# Substitutions in an antibody Fv against the bacterial UPF0235 protein A3J41_02110

Target sequence: MALIIDLKVVTQSGKSMLVLDKSGMLKCFVKAAPEDGKANREVIQIIADCCKISKKQVEIIQGLTSRKKRLVIETEMNYEQLLCKLNGGVQKKIF

Starting Fv: VH: QVQLVQSGAEVKKPGASVKVSCKASGYTFTNDVIHWVRQAPGQGLEWMGEILPIKGVTNYNEKFKSRVTMTRDTSTSTVYMELSSLRSEDTAVYYCARSIFLFEFDLWGQGTTVTVSS VL: DIQMTQSPSSLSASVGDRVTITCRASQGVYERLAWYQQKPGKAPKLLIYSASSLETGVPSRFSGSGSGTDFTFTISSLQPEDIATYYCQQGFNNPLTFGQGTKLEIK

Computed backbone of the complex, before any changes:
């Protein structure tokens, strides 16, 4: 079972978190700079932590050099269940 | 010119299967999601499922999950939708459609008419 | 499943009229809502994405608004070539679902 998601990455932020904005867009804030795949590795870690799965179960399949990314997540969760984990308060909501 | 080109019309008997193809032209299957949407005569649009061709990952509408199979051939930039155990209510036009980012279908195939009759 | 309900189911209007079609989702979908135009014998054509964003090449007389559960599609000045059936579609959660359609005719 796999979940396909799209998100936007905000690099060089003061935080490391995944939020849903008012439009319904997932945003992933990372502390890393965009260079050398550091931002991508932090994105993968944030998703893995949120879903409580291994990093090996998270893959960026589109946008490796872009702020807009598509991911495949090896999980039985659907999109709504993923969003519920954000609302569970593990990460601070940002506007 | 970017387009999705589908296979031709099919006439089938109840209980048979149909396999519709959808070939991407003018771009390479990479990470776009291809969806299948059908429309019965005089009716609205019904989402059947999706496939991510680069990985072969599929997600089906539960309504069709037991009868639908979506596959791909990346060497020919083609996806397939196979619907088994056909019934008369499966008579419809079947479309493939692309979504790139925002879960909106910005590119559609021309449609494939499948007629199921005895 | 998220049910999408369009209103009205059919509509007749004159050239130059302002046309409004509404779409209601059975649960909140944020702004993940698209509008399509379908002419007889043709595939649907995307007009509006993300509730209010106009797709490239679509005339500016078409617009969309709303978020959450209530959405509106407007043609500011109806043209003869706008005869079609219009569909809303939520892109928030699988299964993706469409409204039942609104058939628009010129009187």
């Amino acid at each position: 079972m796999a979940l396909i998601i799209d998100l936007k990455v905000v690099t060089q932020s003061g935080k490391s978190m995944l939020v849903l904005d008012k439009s319904g867009m997932l945003k992933c804030f990372v502390k890393a700079a965009p260079e050398d795949g550091k931002a991508n590795r932090e994105v993968i870690q944030i998703i893995a932590d949120c879903c409580k799965i291994s990093k090996k179960q998270v893959e960026i399949i589109q946008g490796l050099t872009s702020r807009k990314k598509r991911l495949v997540i090896e999980t039985e969760m659907n999109y709504e269940q993923l969003l519920c984990k954000l609302n569970g308060g593990v990460q601070k909501k940002i506007f | 010119q970017v387009q999705l080109v589908q296979s031709g019309a099919e006439v089938k008997k109840p209980g048979a299967s149909v396999k519709v193809s959808c070939k991407a032209s003018g771009y390479t299957f990479t990470n776009d999601v291809i969806h299948w949407v059908r429309q019965a005569p005089g009716q609205g649009l019904e989402w059947m499922g999706e496939i991510l061709p680069i990985k072969g990952v599929t997600n089906y509408n539960e309504k069709f999950k037991s009868r639908v199979t979506m596959t791909r051939d990346t060497s020919t930039s083609t996806v397939y939708m196979e619907l088994s155990s056909l019934r008369s209510e499966d008579t419809a036009v079947y479309y493939c459609a692309r979504s790139i980012f925002l879960f909106e279908f910005d590119l559609w195939g021309q449609g494939t008419t499948v007629t199921v009759s005895s | 499943d998220i049910q999408m309900t369009q209103s009205p189911s059919s509509l007749s209007a004159s050239v130059g009229d302002r046309v409004t079609i509404t779409c209601r989702a059975s649960q909140g979908v944020y702004e993940r809502l698209a509008w399509y135009q379908q002419k007889p014998g043709k595939a649907p054509k995307l007009l509006i994405y993300s509730a209010s964003s106009l797709e490239t090449g679509v005339p500016s007389r078409f617009s969309g608004s709303g978020s959450g559960t209530d959405f509106t599609f407007t043609i500011s000045s109806l043209q003869p070539e706008d005869i079609a059936t219009y569909y809303c579609q939520q892109g928030f959660n699988n299964p993706l679902t469409f409204g039942q359609g609104t058939k628009l005719e010129i009187k």

Heavy- and light-chain residues carry the prefixes H: and L:, target residues carry none, and numbering is sequential along each chain. All structures and changes in binding were predicted by computation, not measured in the lab.

The site spanned several strands, a loop and a helix. The heavy chain covered the strands, where nonpolar I4, M25 and I61 lay among charged D6, E59, K68 and R70. The light chain met the loop around S23 and the helix residues Y79 and L83. Each mutant was compared with the reference, the best design up to that point.

## H:L52V + L:Y30I

H:L52 in CDR-H2 rested against I4 and I61, and L:Y30 in CDR-L1 against L20, S23 and G24. Set against the starting design, the double mutant was a weaker predicted binder and was dropped.

H:V52 exchanged I61 for V72, and L:I30 left the loop for F95. Hydrogen bonds from L:E31 and L:R32 to the backbone of S23 and G24 disappeared. A looser CDR-L1 may have been responsible, although neither substitution was tested alone.

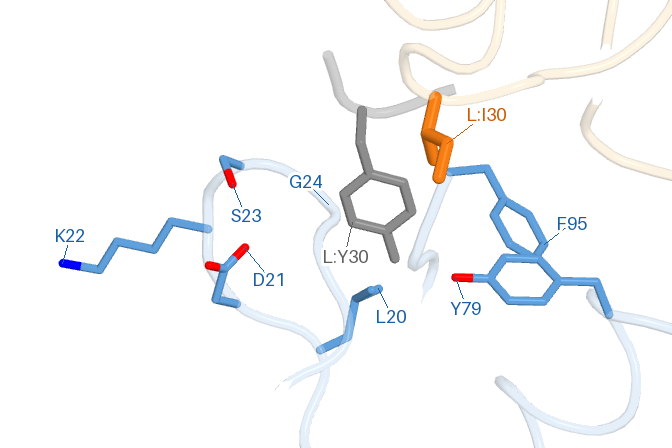
L:Y30I with L20, S23, G24 and F95, showing the old side chain in gray, the new one in orange and target residues in blue. In every panel, a dashed line is a polar contact in that particular model; the text counts only contacts that most of the models share.

## H:I100Q + L:R32K

H:I100 in CDR-H3 hydrogen-bonded to R70 through its backbone, while L:R32 touched and hydrogen-bonded to G24 and Y79. The mutant's modelled engagement with the target remained about steady, and the reference stood.

H:Q100 kept the backbone bond, which needs no particular side chain. L:K32 only leaned on G24, suggesting that the arginine's hydrogen bonds were dispensable, unless the glutamine offset their loss.

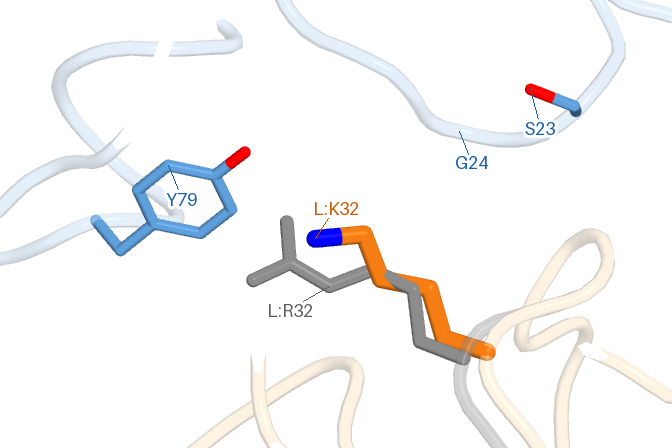
L:R32K beside S23, G24 and Y79.

## H:F101I

H:F101 in CDR-H3 lay against D6, M25 and K68. Isoleucine yielded a binder expected to grip the target about as firmly as the reference, and it was not adopted.

H:I101 only grazed D6 and R70, and H:V33 lost I4, but neighbouring H:L102 settled against I4, I5 and R70. This repacking may have compensated for the missing ring.

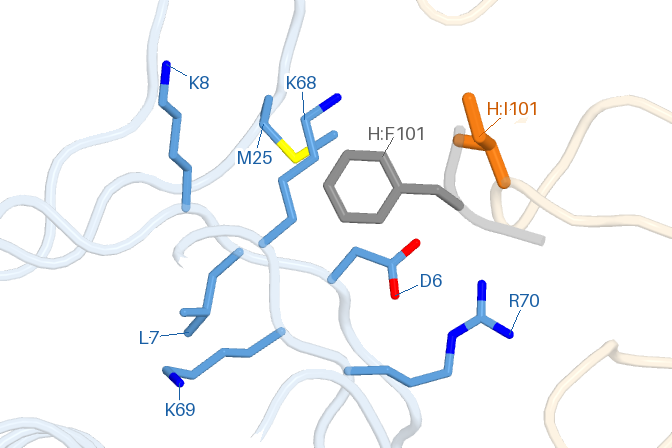
H:F101I among D6, M25, K68 and R70.

## H:F105L

H:F105, further along CDR-H3, had no persistent contact with the target. The leucine mutant was predicted to associate more readily and became the reference.

H:L105 also stayed clear of the target. Elsewhere, H:V57 reached I4 and L:Y30 reached K22, while L:R32 stopped resting on Y79. The benefit was probably indirect, perhaps through a change in how CDR-H3 sat between the variable domains.

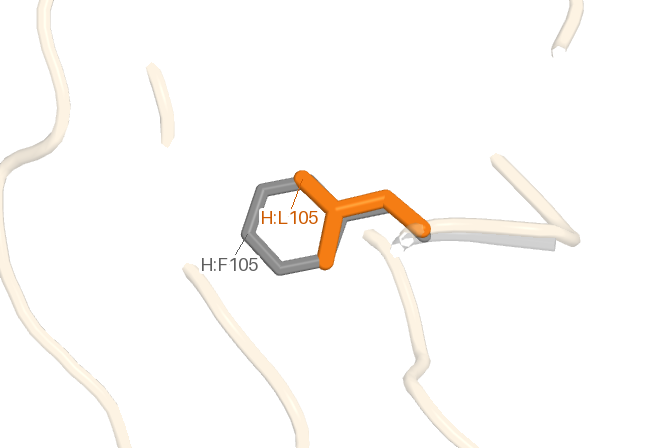
H:F105L, with no target residue near enough to be drawn.

## H:F101V

Valine replaced the ring that lay against D6, M25 and K68. Compared with the reference, now carrying H:F105L, this mutant was a weaker binder in the model and was discarded.

H:V101 skimmed D6 and R70. H:L102 moved onto I4 and I5 but lost its backbone bond to D6, and H:V33 and H:V57 both left I4. Valine may have been too small to support the loop as isoleucine had, though the two were tested on different references.

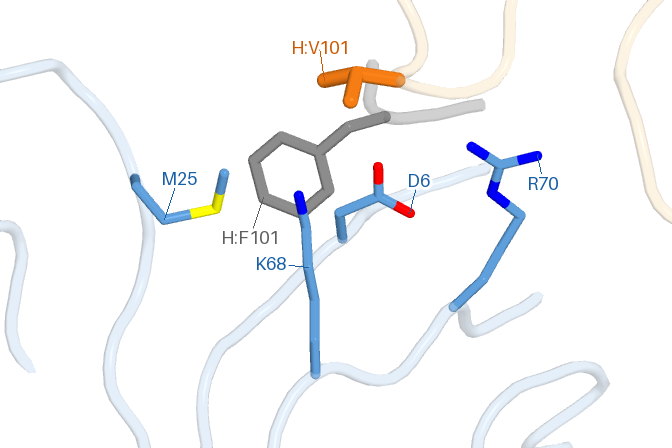
H:F101V with D6, M25, K68 and R70.

## H:F103Y

H:F103 in CDR-H3 made no lasting target contact. With tyrosine there, computed engagement intensified, and the substitution joined H:F105L in the reference.

H:Y103 brushed I4, and L:N93 in CDR-L3 came to rest against E80. The added hydroxyl may have adjusted the seating of the Fv, since so slight a direct contact hardly explained the gain.

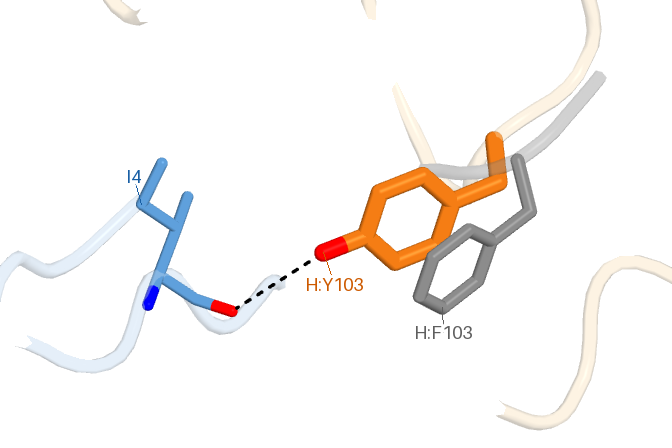
H:F103Y near I4.

## L:E31F

L:E31 in CDR-L1 sat against S23, and their backbones shared a hydrogen bond. Phenylalanine yielded a binder predicted to grip far less firmly than the reference, and it was rejected.

L:F31 lay on K22 and S23 without that bond. L:R32 gained a bond to the G24 backbone, but L:N93 lost its hold on E80 and H:L102 its packing on D6. A bulky ring probably fitted this polar loop poorly, and removing a negative charge near K22 may have added to the cost.

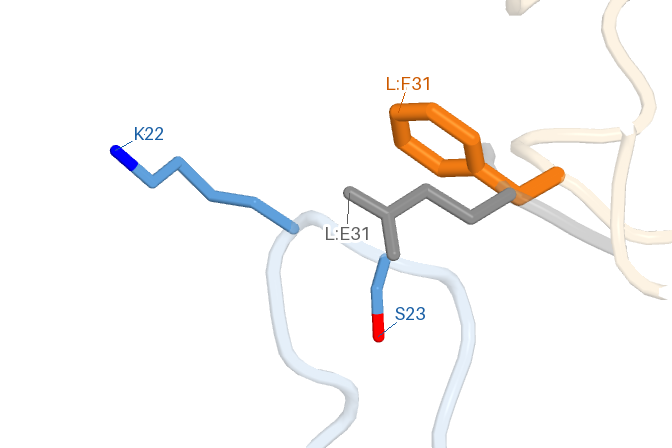
L:E31F beside K22 and S23.

## H:L52E

Glutamate replaced the leucine that covered I4 and I61. The mutant was expected to associate less readily than the reference and was not kept.

H:E52 touched the same residues, so the likely penalty was a charge held against nonpolar side chains. H:N31 and H:I54 gained contacts nearby, while H:S99 lost a backbone bond to R70 and H:L102 its packing on D6.

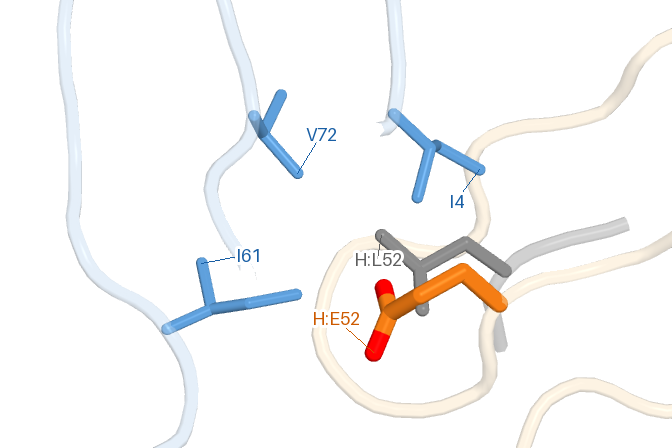
H:L52E with I4, I61 and V72.

## H:I100R

H:I100 held R70 through its backbone alone. Set against the reference, the arginine mutant was a roughly equivalent predicted binder, and isoleucine stayed.

H:R100 preserved that bond, with small contact exchanges elsewhere. Together with the earlier glutamine, this suggested that the main chain mattered more here than the side chain.

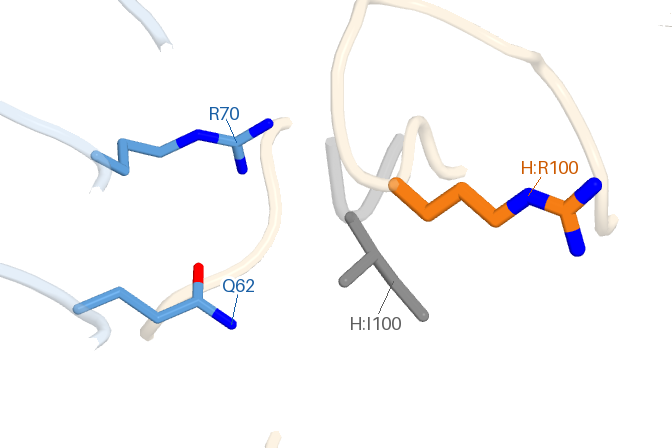
H:I100R near Q62 and R70.

## H:F101Y

In this reference, H:F101 contacted D6, L7, M25 and K68. Modelled engagement faded with tyrosine, so phenylalanine was retained.

H:Y101 kept D6 and K68 but lost L7 and M25. The hydroxyl presumably suited the nonpolar part of this surface poorly, so an aromatic ring was not sufficient.

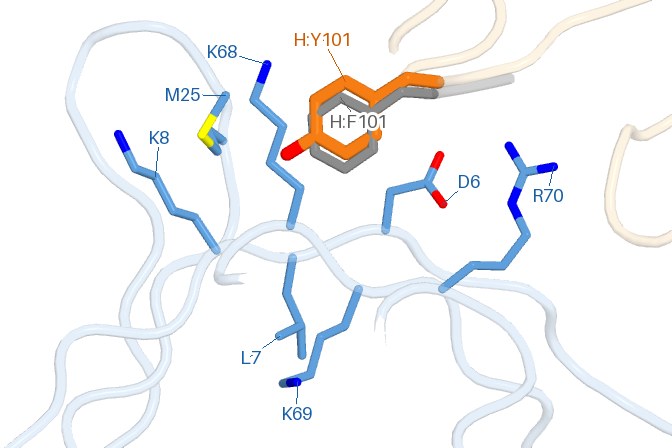
H:F101Y among D6, L7, M25 and K68.

## H:V33I + L:N94L

H:V33 in CDR-H1 touched I4 and R70, whereas L:N94 in CDR-L3 had no consistent target contact. The pair yielded a binder computed to grip more firmly than the reference, and both substitutions were carried forward.

H:I33 kept the same partners, and L:L94 remained off the target. H:N31 gained packing on I61, although H:S99 lost its bond to R70 and H:L102 its packing on D6. Isoleucine may have filled the space over I4 better, or leucine may have steadied CDR-L3, but their contributions could not be separated.

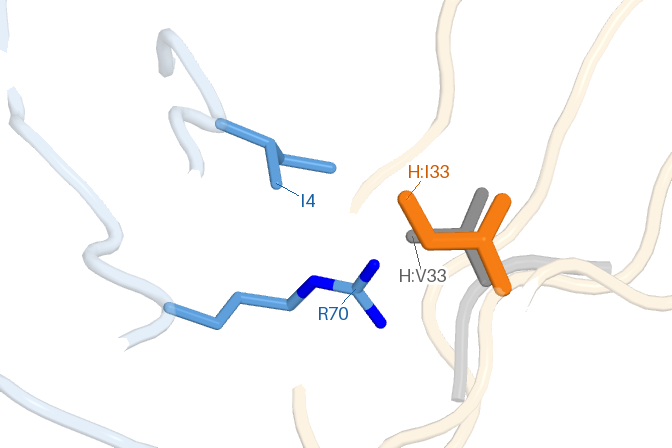
H:V33I beside I4 and R70.

## H:S99E + L:E31T

H:S99 in CDR-H3 now only grazed R70, and L:E31 still paired with S23. The double mutant was predicted to associate less readily than the new reference and was set aside.

H:E99 formed a salt bridge with R70 but lay close to the like-charged D6. L:T31 kept the backbone pairing and added a hydrogen bond to S23, while H:N31 lost I61 and H:F101 lost L7. Repulsion from D6 may have outweighed the new bonds, though losing the light-chain glutamate could also have mattered.

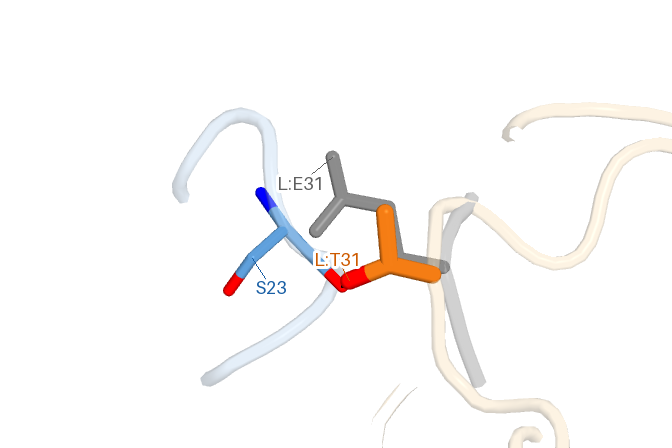
L:E31T beside S23.

## H:L102R

H:L102 in CDR-H3 hydrogen-bonded to D6 through its backbone. The arginine mutant was modelled as a weaker binder than the reference and was dropped.

H:R102 kept the bond and touched M25, but formed no salt bridge with D6. L:Y30 reached F95, and H:I33 lost I4. An unpaired charge beside methionine was a plausible cause.

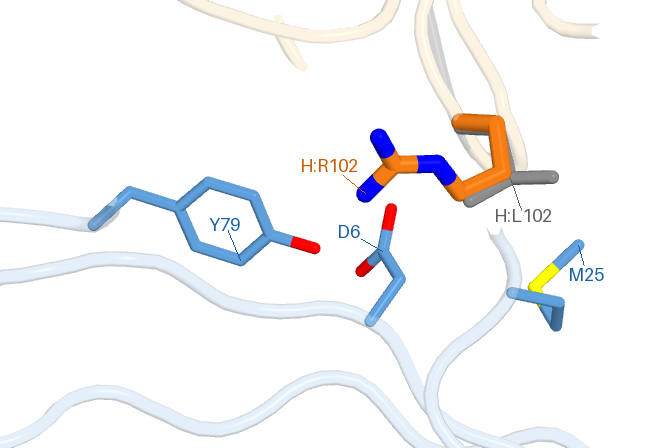
H:L102R with D6, M25 and Y79.

## H:F101Q

Glutamine replaced the ring spanning D6, L7, M25 and K68. Predicted engagement faded sharply, leaving the reference unchanged.

H:Q101 retained only D6. Although H:L102 picked up M25, H:N31 lost I61 and the hydrogen bond from L:R32 shifted from S23 to G24. Taken with isoleucine, valine and tyrosine, this implied a need for both bulk and nonpolar character.

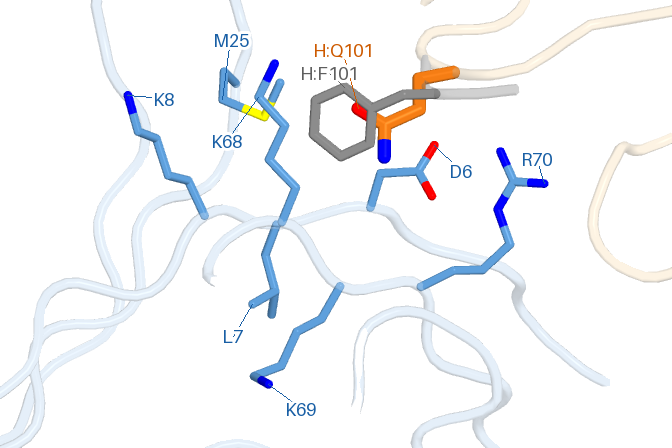
H:F101Q among D6, L7, M25 and K68.

## H:K55H

H:K55 in CDR-H2 formed a salt bridge with E59 and lay along I61. Histidine yielded a binder expected to grip about as firmly as the reference, and lysine was kept.

H:H55 hydrogen-bonded to E59 and touched V72, while H:N31 moved its hydrogen bond from I61 to Q62 and reached L64. These contacts apparently made up for the salt bridge.

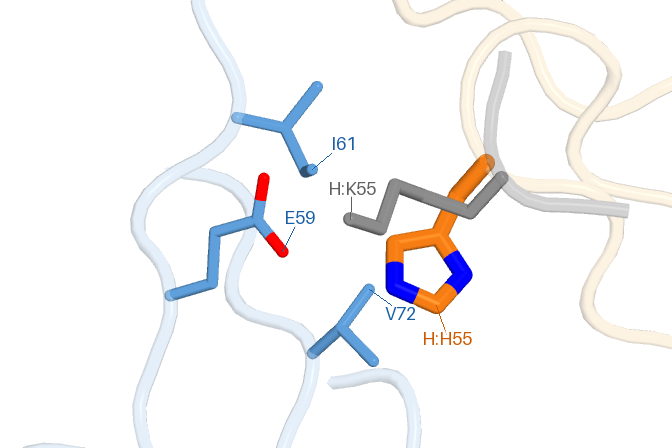
H:K55H with E59, I61 and V72.

## H:V33I + H:F103Y + H:F105L + L:N94L

The best design overall carried these four substitutions. It was predicted to bind far better than the starting Fv, and its interface was modelled with confidence.

Final Fv: VH: QVQLVQSGAEVKKPGASVKVSCKASGYTFTNDIIHWVRQAPGQGLEWMGEILPIKGVTNYNEKFKSRVTMTRDTSTSTVYMELSSLRSEDTAVYYCARSIFLYELDLWGQGTTVTVSS VL: DIQMTQSPSSLSASVGDRVTITCRASQGVYERLAWYQQKPGKAPKLLIYSASSLETGVPSRFSGSGSGTDFTFTISSLQPEDIATYYCQQGFNLPLTFGQGTKLEIK

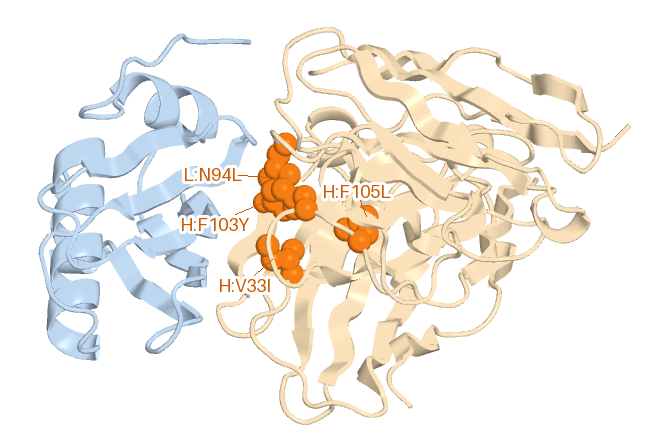
The whole final complex, with the target in pale blue, the Fv in pale orange and the substituted side chains as orange spheres.

## What the target favored

The predictions favored nonpolar cover for the strands: H:I33, H:L52 and H:V57 over the patch formed by I4 and I61, and a large hydrophobic residue at H:101 facing L7 and M25. Phenylalanine served there, and only isoleucine matched it among the replacements tried. Around this core, the backbones of H:N31, H:I100, H:L102 and L:E31 hydrogen-bonded to R70, D6 and S23. Aromatic L:Y30 and L:F92 covered the loop and helix, and polar L:N93 met E80.

H:100 tolerated long polar side chains, and E59 accepted lysine or histidine at H:55. The gains that could be isolated came from conservative CDR-H3 substitutions with little or no target contact.

The predictions disfavored charge at H:52 or H:102, a small or polar residue at H:101, and a bulky ring at L:31. Shrinking H:52 together with L:30, or placing an acid near D6 at H:99, also appeared unfavorable, but that evidence came only from double mutants.